The target is a Neisseria addiction module toxin of the RelE/StbE family.

Target sequence: MLPVEWKLAARLDLIEIIDYIAQENPQAAEKMKRLLDDTAERLGEMPYINRRGRVAGTREKIAHRNYIIVYRITSDKVEILNIVHSRKNYPD

Starting nanobody, numbered sequentially along the chain: QLQLVESGGGLVQAGGSMRLSCAASRNVVRFTMGWHRQAPGKQRELVAKILYDDAEYADSVKGRFTISRDNTKNTVYLQMNSLKVEDTAVYYCAAWSLAIGKAYWGQGTQVTVSS

The predicted pose of the binder on its target:
């Protein structure tokens, strides 16, 4: 079981997601925070089970239908790099 | 909340140059930043976007416009050279959050290119 470390970008992603949800539903925001925290913590148990990410050297866990955790595995830990929305394109 | 404020627009003669700035109220390193424009009677269109160091441009501005960012100042720039009358539009700064799949928009700055 590898320890899990949240990188700054991922912490900022989480804050943005939770603030966004909380504008309409603070209870849903708290539930989502617990889900994302718990899902990230469990990545240390079976870190190689999830698919490879779009960026070389990363993996992706679908934590919720709307949110994907992007992480990488080092020799001694799992690093949470970002949380991204599961299906959205830059507006054009 | 993320706020974006554009500046640097105004009146310029065709063939001239202008630099637009977009100041962000928070760190924007993790965002795709972009410039869009809307000419009178037309749809808003993407002009340029940048994610990390990867910049992309609309065909109509390639070779004339350059998007850049200064993450230490939370600012994004659009350098516009060889301006044409058809570049006349309101230019909007945008930040796209990959985390929530939403765009944040500035209020826009008018660019008018006279012949």
């Amino acid at each position: 079981m590898l320890p899990v470390e949240w990188k700054l970008a991922a912490r900022l992603d989480l804050i943005e997601i939770i603030d966004y949800i909380a504008q309409e539903n603070p209870q849903a925001a708290e539930k989502m925070k617990r889900l994302l925290d718990d899902t990230a913590e469990r990545l240390g148990e079976m870190p190689y089970i999830n698919r490879r990410g779009r960026v070389a050297g990363t993996r992706e866990k679908i934590a919720h239908r709307n949110y994907i955790i992007v992480y990488r595995i080092t020799s001694d830990k799992v690093e949470i790099l970002n949380i991204v929305h599961s299906r959205k394109n830059y507006p054009d | 909340q993320l706020q974006l404020v554009e500046s640097g627009g105004g009146l310029v003669q065709a063939g001239g140059s202008m630099r637009l700035s977009c100041a962000a109220s928070r760190n924007v390193v993790r965002f795709t930043m972009g410039w869009h424009r809307q000419a009178p009677g037309k749809q808003r269109e993407l002009v340029a976007k940048i994610l990390y160091d990867d910049a992309e441009y609309a065909d109509s501005v390639k070779g004339r416009f350059t998007i850049s960012r200064d993450n230490t100042k939370n600012t994004v720039y659009l350098q516009m050279n060889s301006l044409k009358v058809e570049d006349t539009a309101v230019y909007y700064c945008a930040a796209w959050s990959l985390a929530i799949g939403k765009a944040y928009w500035g209020q826009g700055t008018q660019v008018t290119v006279s012949s």

All structures and binding changes described here were predicted by computation, not measured in the lab.

The first mutant carried A103T in CDR3, and with it the binder was predicted to underperform the starting design. Alanine had only grazed the target's P91, whereas threonine packed against it. Binder W96 gained a hydrogen bond to the target's N89 backbone, but binder L46 left the target's Y90. These contacts did not clearly explain the decline.

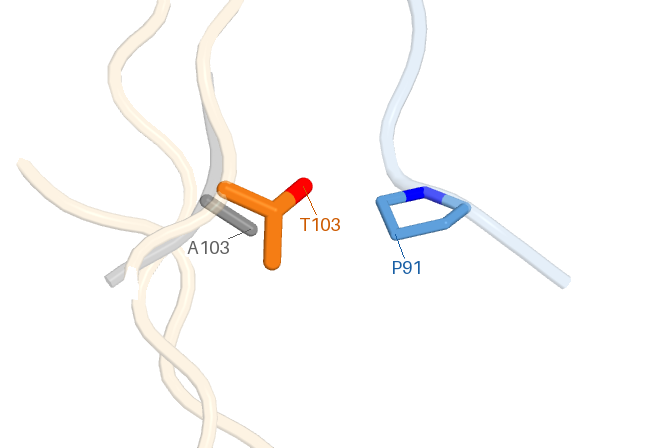
A103T beside target P91, with the old side chain gray, the new one orange and the target blue. Dashes in these pictures mark polar contacts in a single prediction; the text goes by what most predictions agree on, which may be fewer bonds.

Within CDR3, S97R sharply decreased the predicted affinity. Serine had hydrogen-bonded to E16 on a target helix, and with arginine the binder could not be placed reliably. Despite its complementary charge, arginine was probably too long for the site.

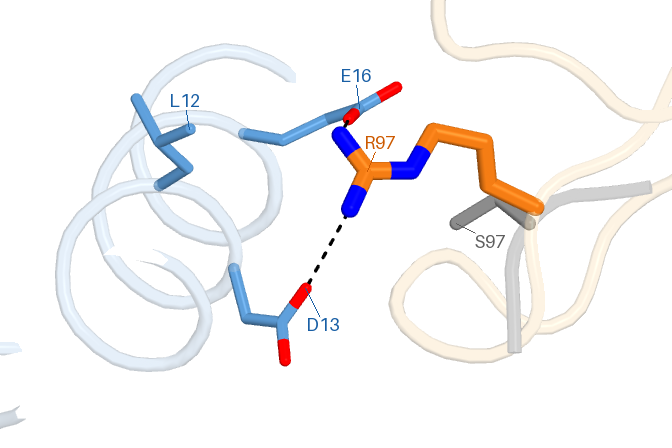
S97R with target L12, D13 and E16.

For L98V, one residue along, expected affinity was compromised. Leucine had rested against the target's V84 while its main chain hydrogen-bonded to that of the target's H85. Valine gave no trustworthy complex; perhaps branching so near the backbone disturbed this pairing.

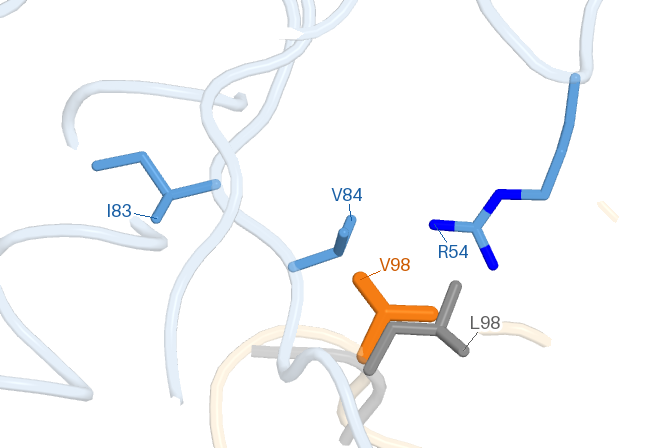
L98V with target R54, I83 and V84.

With R30S/T32N in CDR1, the binder was predicted to track the starting design closely. Arginine had formed salt bridges with the target's D13 and E16 and contacted its L12; serine offered just a hydrogen bond to D13. Asparagine preserved threonine's packing against the target's Y90. Binder Y104 lost its bond to E16, but binder N27 and V29 settled against target L12 and A9, respectively, possibly compensating. Neither edit was kept.

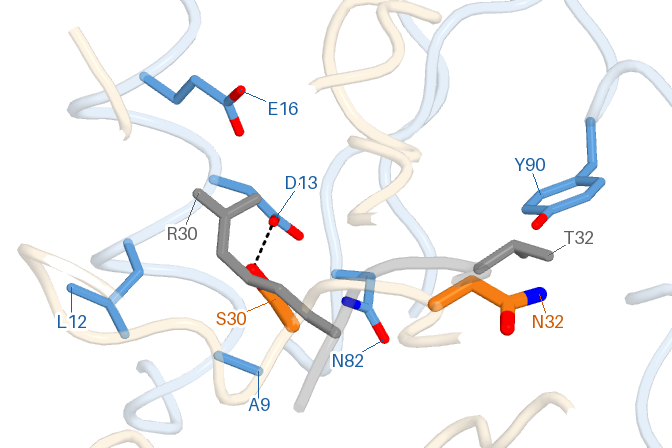
R30S/T32N with target A9, L12, D13, E16, N82 and Y90.

In CDR3, S97N/Y104S lowered the modelled affinity. Both original side chains had hydrogen-bonded to the target's E16. Asparagine still did, but the short serine at 104 made no lasting contact, and binder R30 and I100 lost packing against target D13 and I17. The hold on the helix seemed looser, though neither edit could be blamed alone.

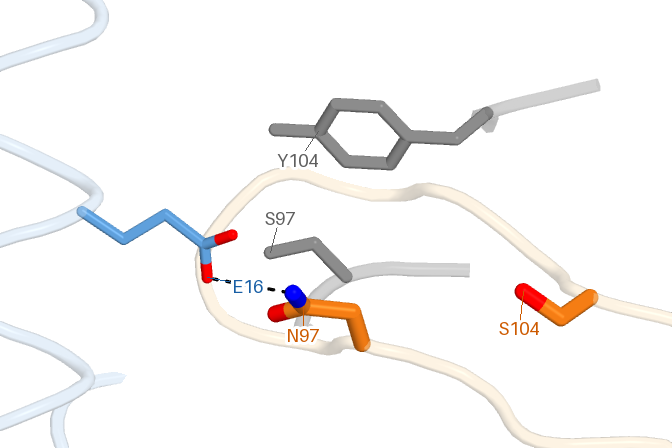
S97N/Y104S with target E16.

For K49M in CDR2, predicted affinity was severely compromised. Lysine had lain against the target's Y90, and the mutant had no dependable binding mode. Methionine keeps a long nonpolar chain, so the missing charged tip may have mattered.

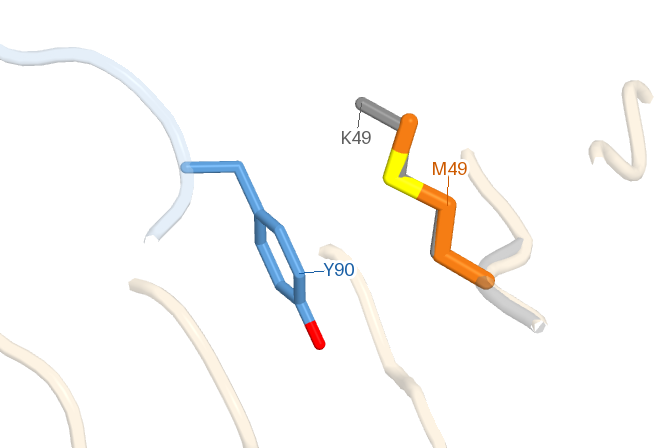
K49M laid onto the earlier design's pose, with target Y90.

With W96F in CDR3, the binder was expected to outbind the starting design. Phenylalanine covered the same target loop residues as tryptophan, K88, N89, Y90 and P91, while in the binder's framework H36 gained packing against Y90 and L46 lost it. The smaller ring may have let the loop seat more comfortably. This became the best design so far and the parent of the next mutant.

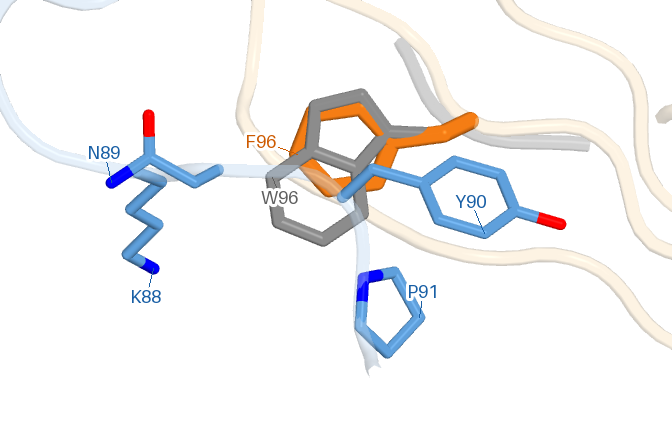
W96F with target K88, N89, Y90 and P91.

Within that binder, T32N alone left the computed affinity essentially unchanged and was not retained. Asparagine met the target's Y90 as threonine had, and binder L46 returned to that ring, suggesting that either small polar side chain would serve.

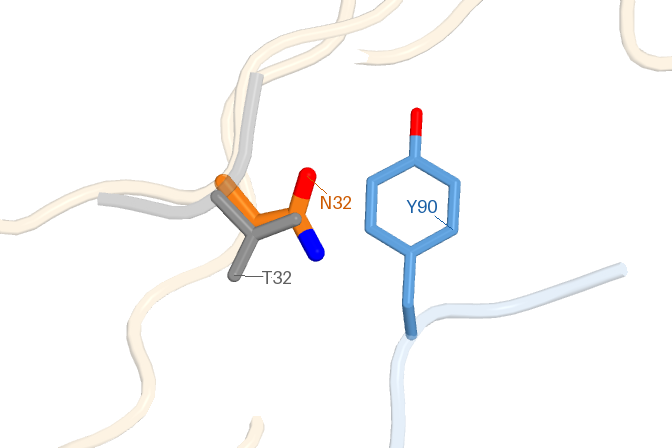
T32N with target Y90.

Expected affinity for A99N, in CDR3, was reduced. Alanine had fitted against the target's D13 and I17. Asparagine kept those contacts and added hydrogen bonds to the target's D13 backbone and E16, but binder S97 lost its own bond to E16 and binder R30 its packing against D13. The new bonds apparently came at the neighbours' expense.

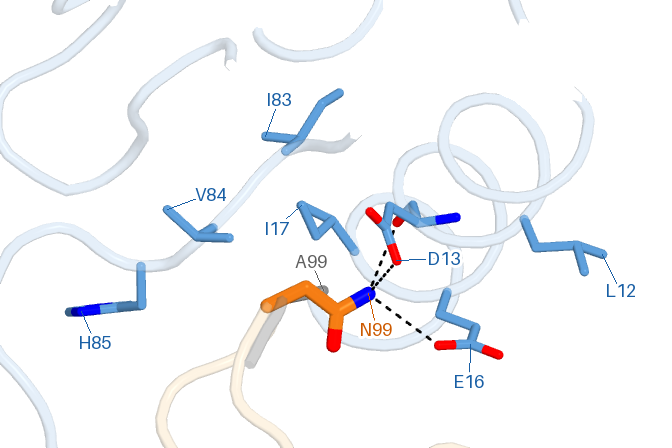
A99N with target residues including D13, E16, I17 and H85.

Carrying R30W, the binder was predicted to fall far behind the best design so far. Arginine had leaned on the target's L12 and paired with its acidic D13 and E16; tryptophan yielded no convincing complex. A bulky, uncharged ring was presumably a poor match for that patch.

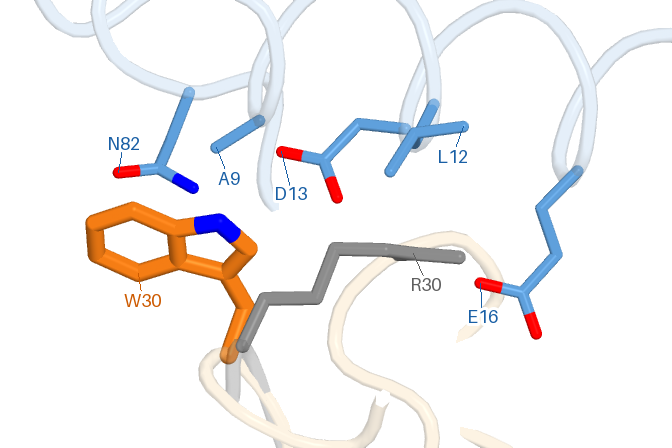
R30W laid onto the earlier design's pose, with target A9, L12, D13, E16 and N82.

At the same position, R30L decreased the modelled affinity. Leucine gave up the salt bridges and merely brushed the target's A9 and D13. Since serine had been tolerated alongside T32N, the patch seemed to want a polar partner, though not necessarily a charged one.

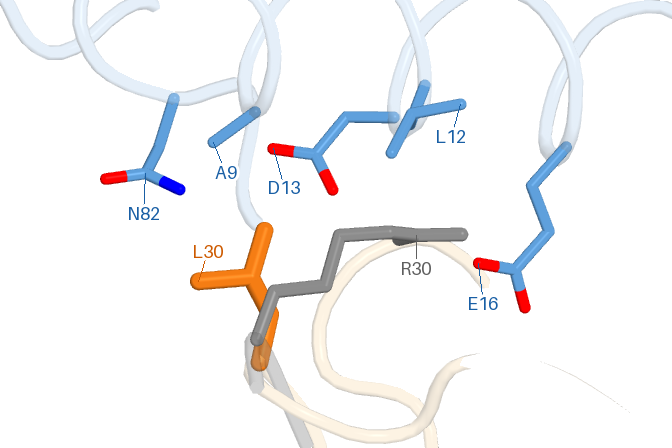
R30L with target A9, L12, D13, E16 and N82.

For L98P, predicted affinity improved, and the edit joined W96F in the best design so far. Proline surrendered leucine's contact with the target's V84 but preserved the main-chain hydrogen bonding to its H85. Taken with the valine result, this suggested that backbone shape mattered more than hydrophobic contact here, with proline perhaps holding CDR3 in a suitable turn.

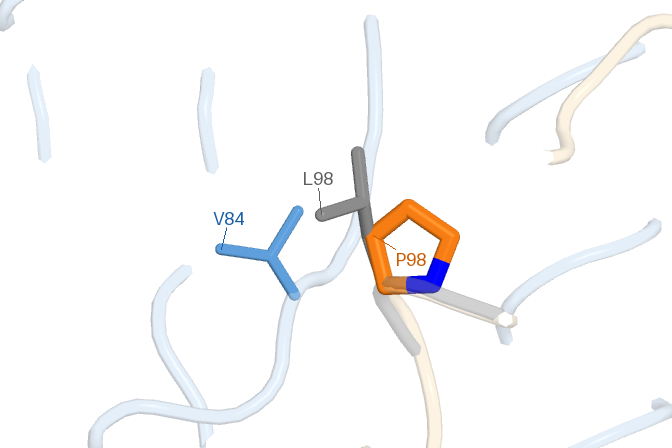
L98P with target V84.

With L51H/A103T added, the binder was expected to outbind the best design so far, and both edits were carried forward. Position 51 in CDR2 made no persistent target contact as either residue, and position 103 lay against the target's P91 before and after. Binder A94 picked up target Y90, while binder F96 let go of P91. These shifts offered no clear explanation. A103T alone had hurt the starting design, but the background had since changed, so neither edit could take the credit.

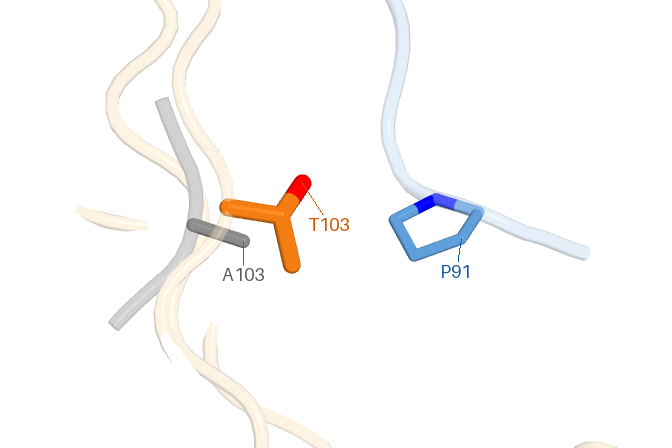
A103T with target P91.

Within this new background, T32I did not appreciably alter the predicted affinity and was left out. Isoleucine packed against the target's Y90 as threonine had, implying that the hydroxyl was dispensable.

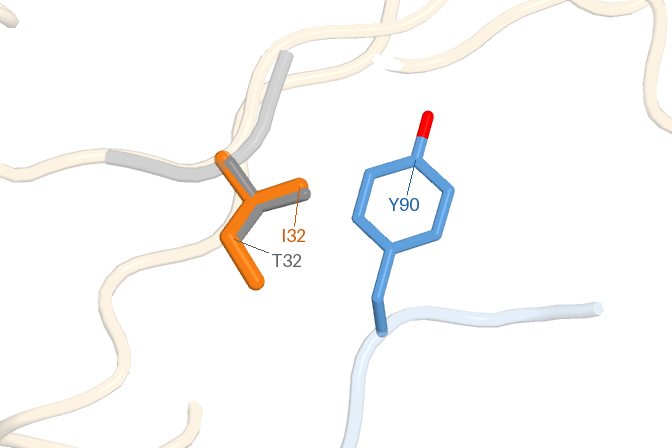
T32I with target Y90.

Computed affinity for T32I/F96R was badly compromised. Isoleucine again met the target's Y90. Arginine kept phenylalanine's contacts and added hydrogen bonds to the target backbone at R87, K88 and N89, but binder K49 lost a salt bridge to target D92. Because T32I alone had been neutral, F96R was the likely cause, perhaps because it replaced an aromatic ring with a positive charge beside basic residues.

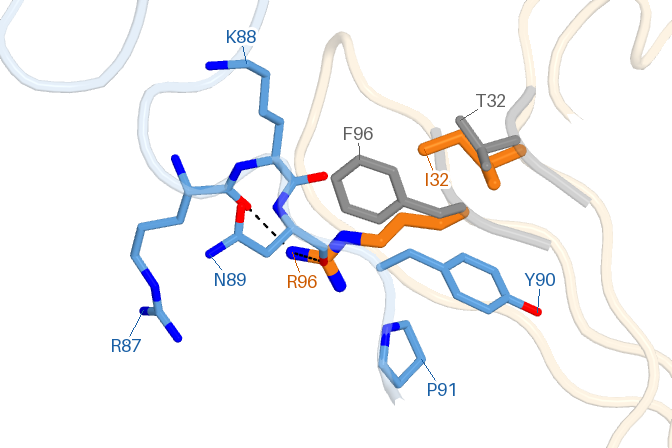
T32I/F96R with target R87, K88, N89, Y90 and P91.

With A99V/G101Y in CDR3, the binder was predicted to underperform the best design so far by a wide margin. Valine added target E16 to alanine's packing partners but lost the main-chain bond to target H85. Tyrosine pressed against the target's H85, R87 and K88, a surface glycine had only skimmed. Meanwhile binder G34 and A94 lost contact with target Y90, and binder K49 with target D92. The combined bulk may have shifted the binder, but the edits were not tested separately.

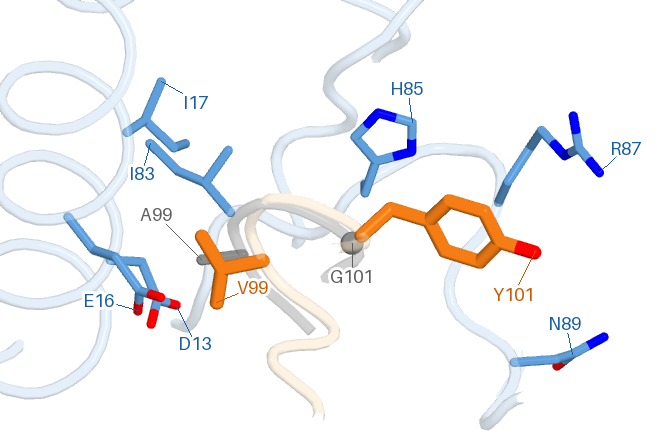
A99V/G101Y with target D13, E16, I17, I83, H85, R87 and N89.

In the same loop, S97Y decreased the expected affinity. Tyrosine traded serine's hydrogen bond to the target's E16 for packing, and bonded to the target's D13 instead. A new salt bridge from binder R26 to E16 did not make up the difference. As with arginine and asparagine, the site seemed better suited to something small.

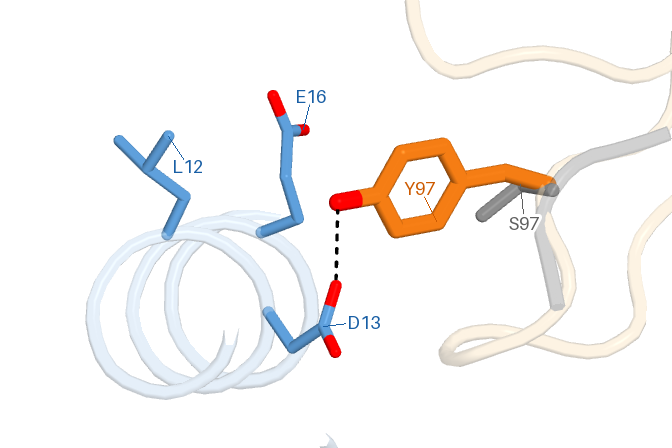
S97Y with target L12, D13 and E16.

The best design overall carried L51H/W96F/L98P/A103T. Its interface was modelled with confidence, and it was predicted to bind far better than the starting nanobody.

Final sequence: QLQLVESGGGLVQAGGSMRLSCAASRNVVRFTMGWHRQAPGKQRELVAKIHYDDAEYADSVKGRFTISRDNTKNTVYLQMNSLKVEDTAVYYCAAFSPAIGKTYWGQGTQVTVSS

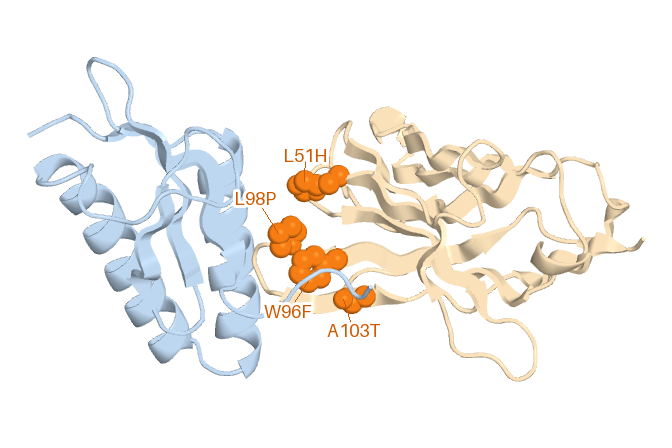
The final complex, with the target pale blue, the binder pale orange and the side chains that differ from the start as orange spheres.

The predictions favored a binder that held the target's helix, strand and C-terminal loop together. Against the helix's D13 and E16, they favored arginine or perhaps another polar residue at binder position 30, serine at 97 and alanine at 99, with binder I100 covering target I17 and Y20. At the strand, they favored main-chain bonds from binder positions 98 and 99 to target H85, with proline at 98. Around the target's Y90, they preferred phenylalanine at binder position 96 and lysine at 49, which also reached target D92; binder H36 supplied a hydrogen bond, and position 32 accepted polar or nonpolar side chains of modest size.

They disfavored hydrophobic residues at binder position 30, methionine at 49, arginine at 96, valine at 98, and extra bulk at 97 or 99, and possibly 101. Added hydrogen bonds were no guarantee of better predicted binding when existing contacts were lost in exchange.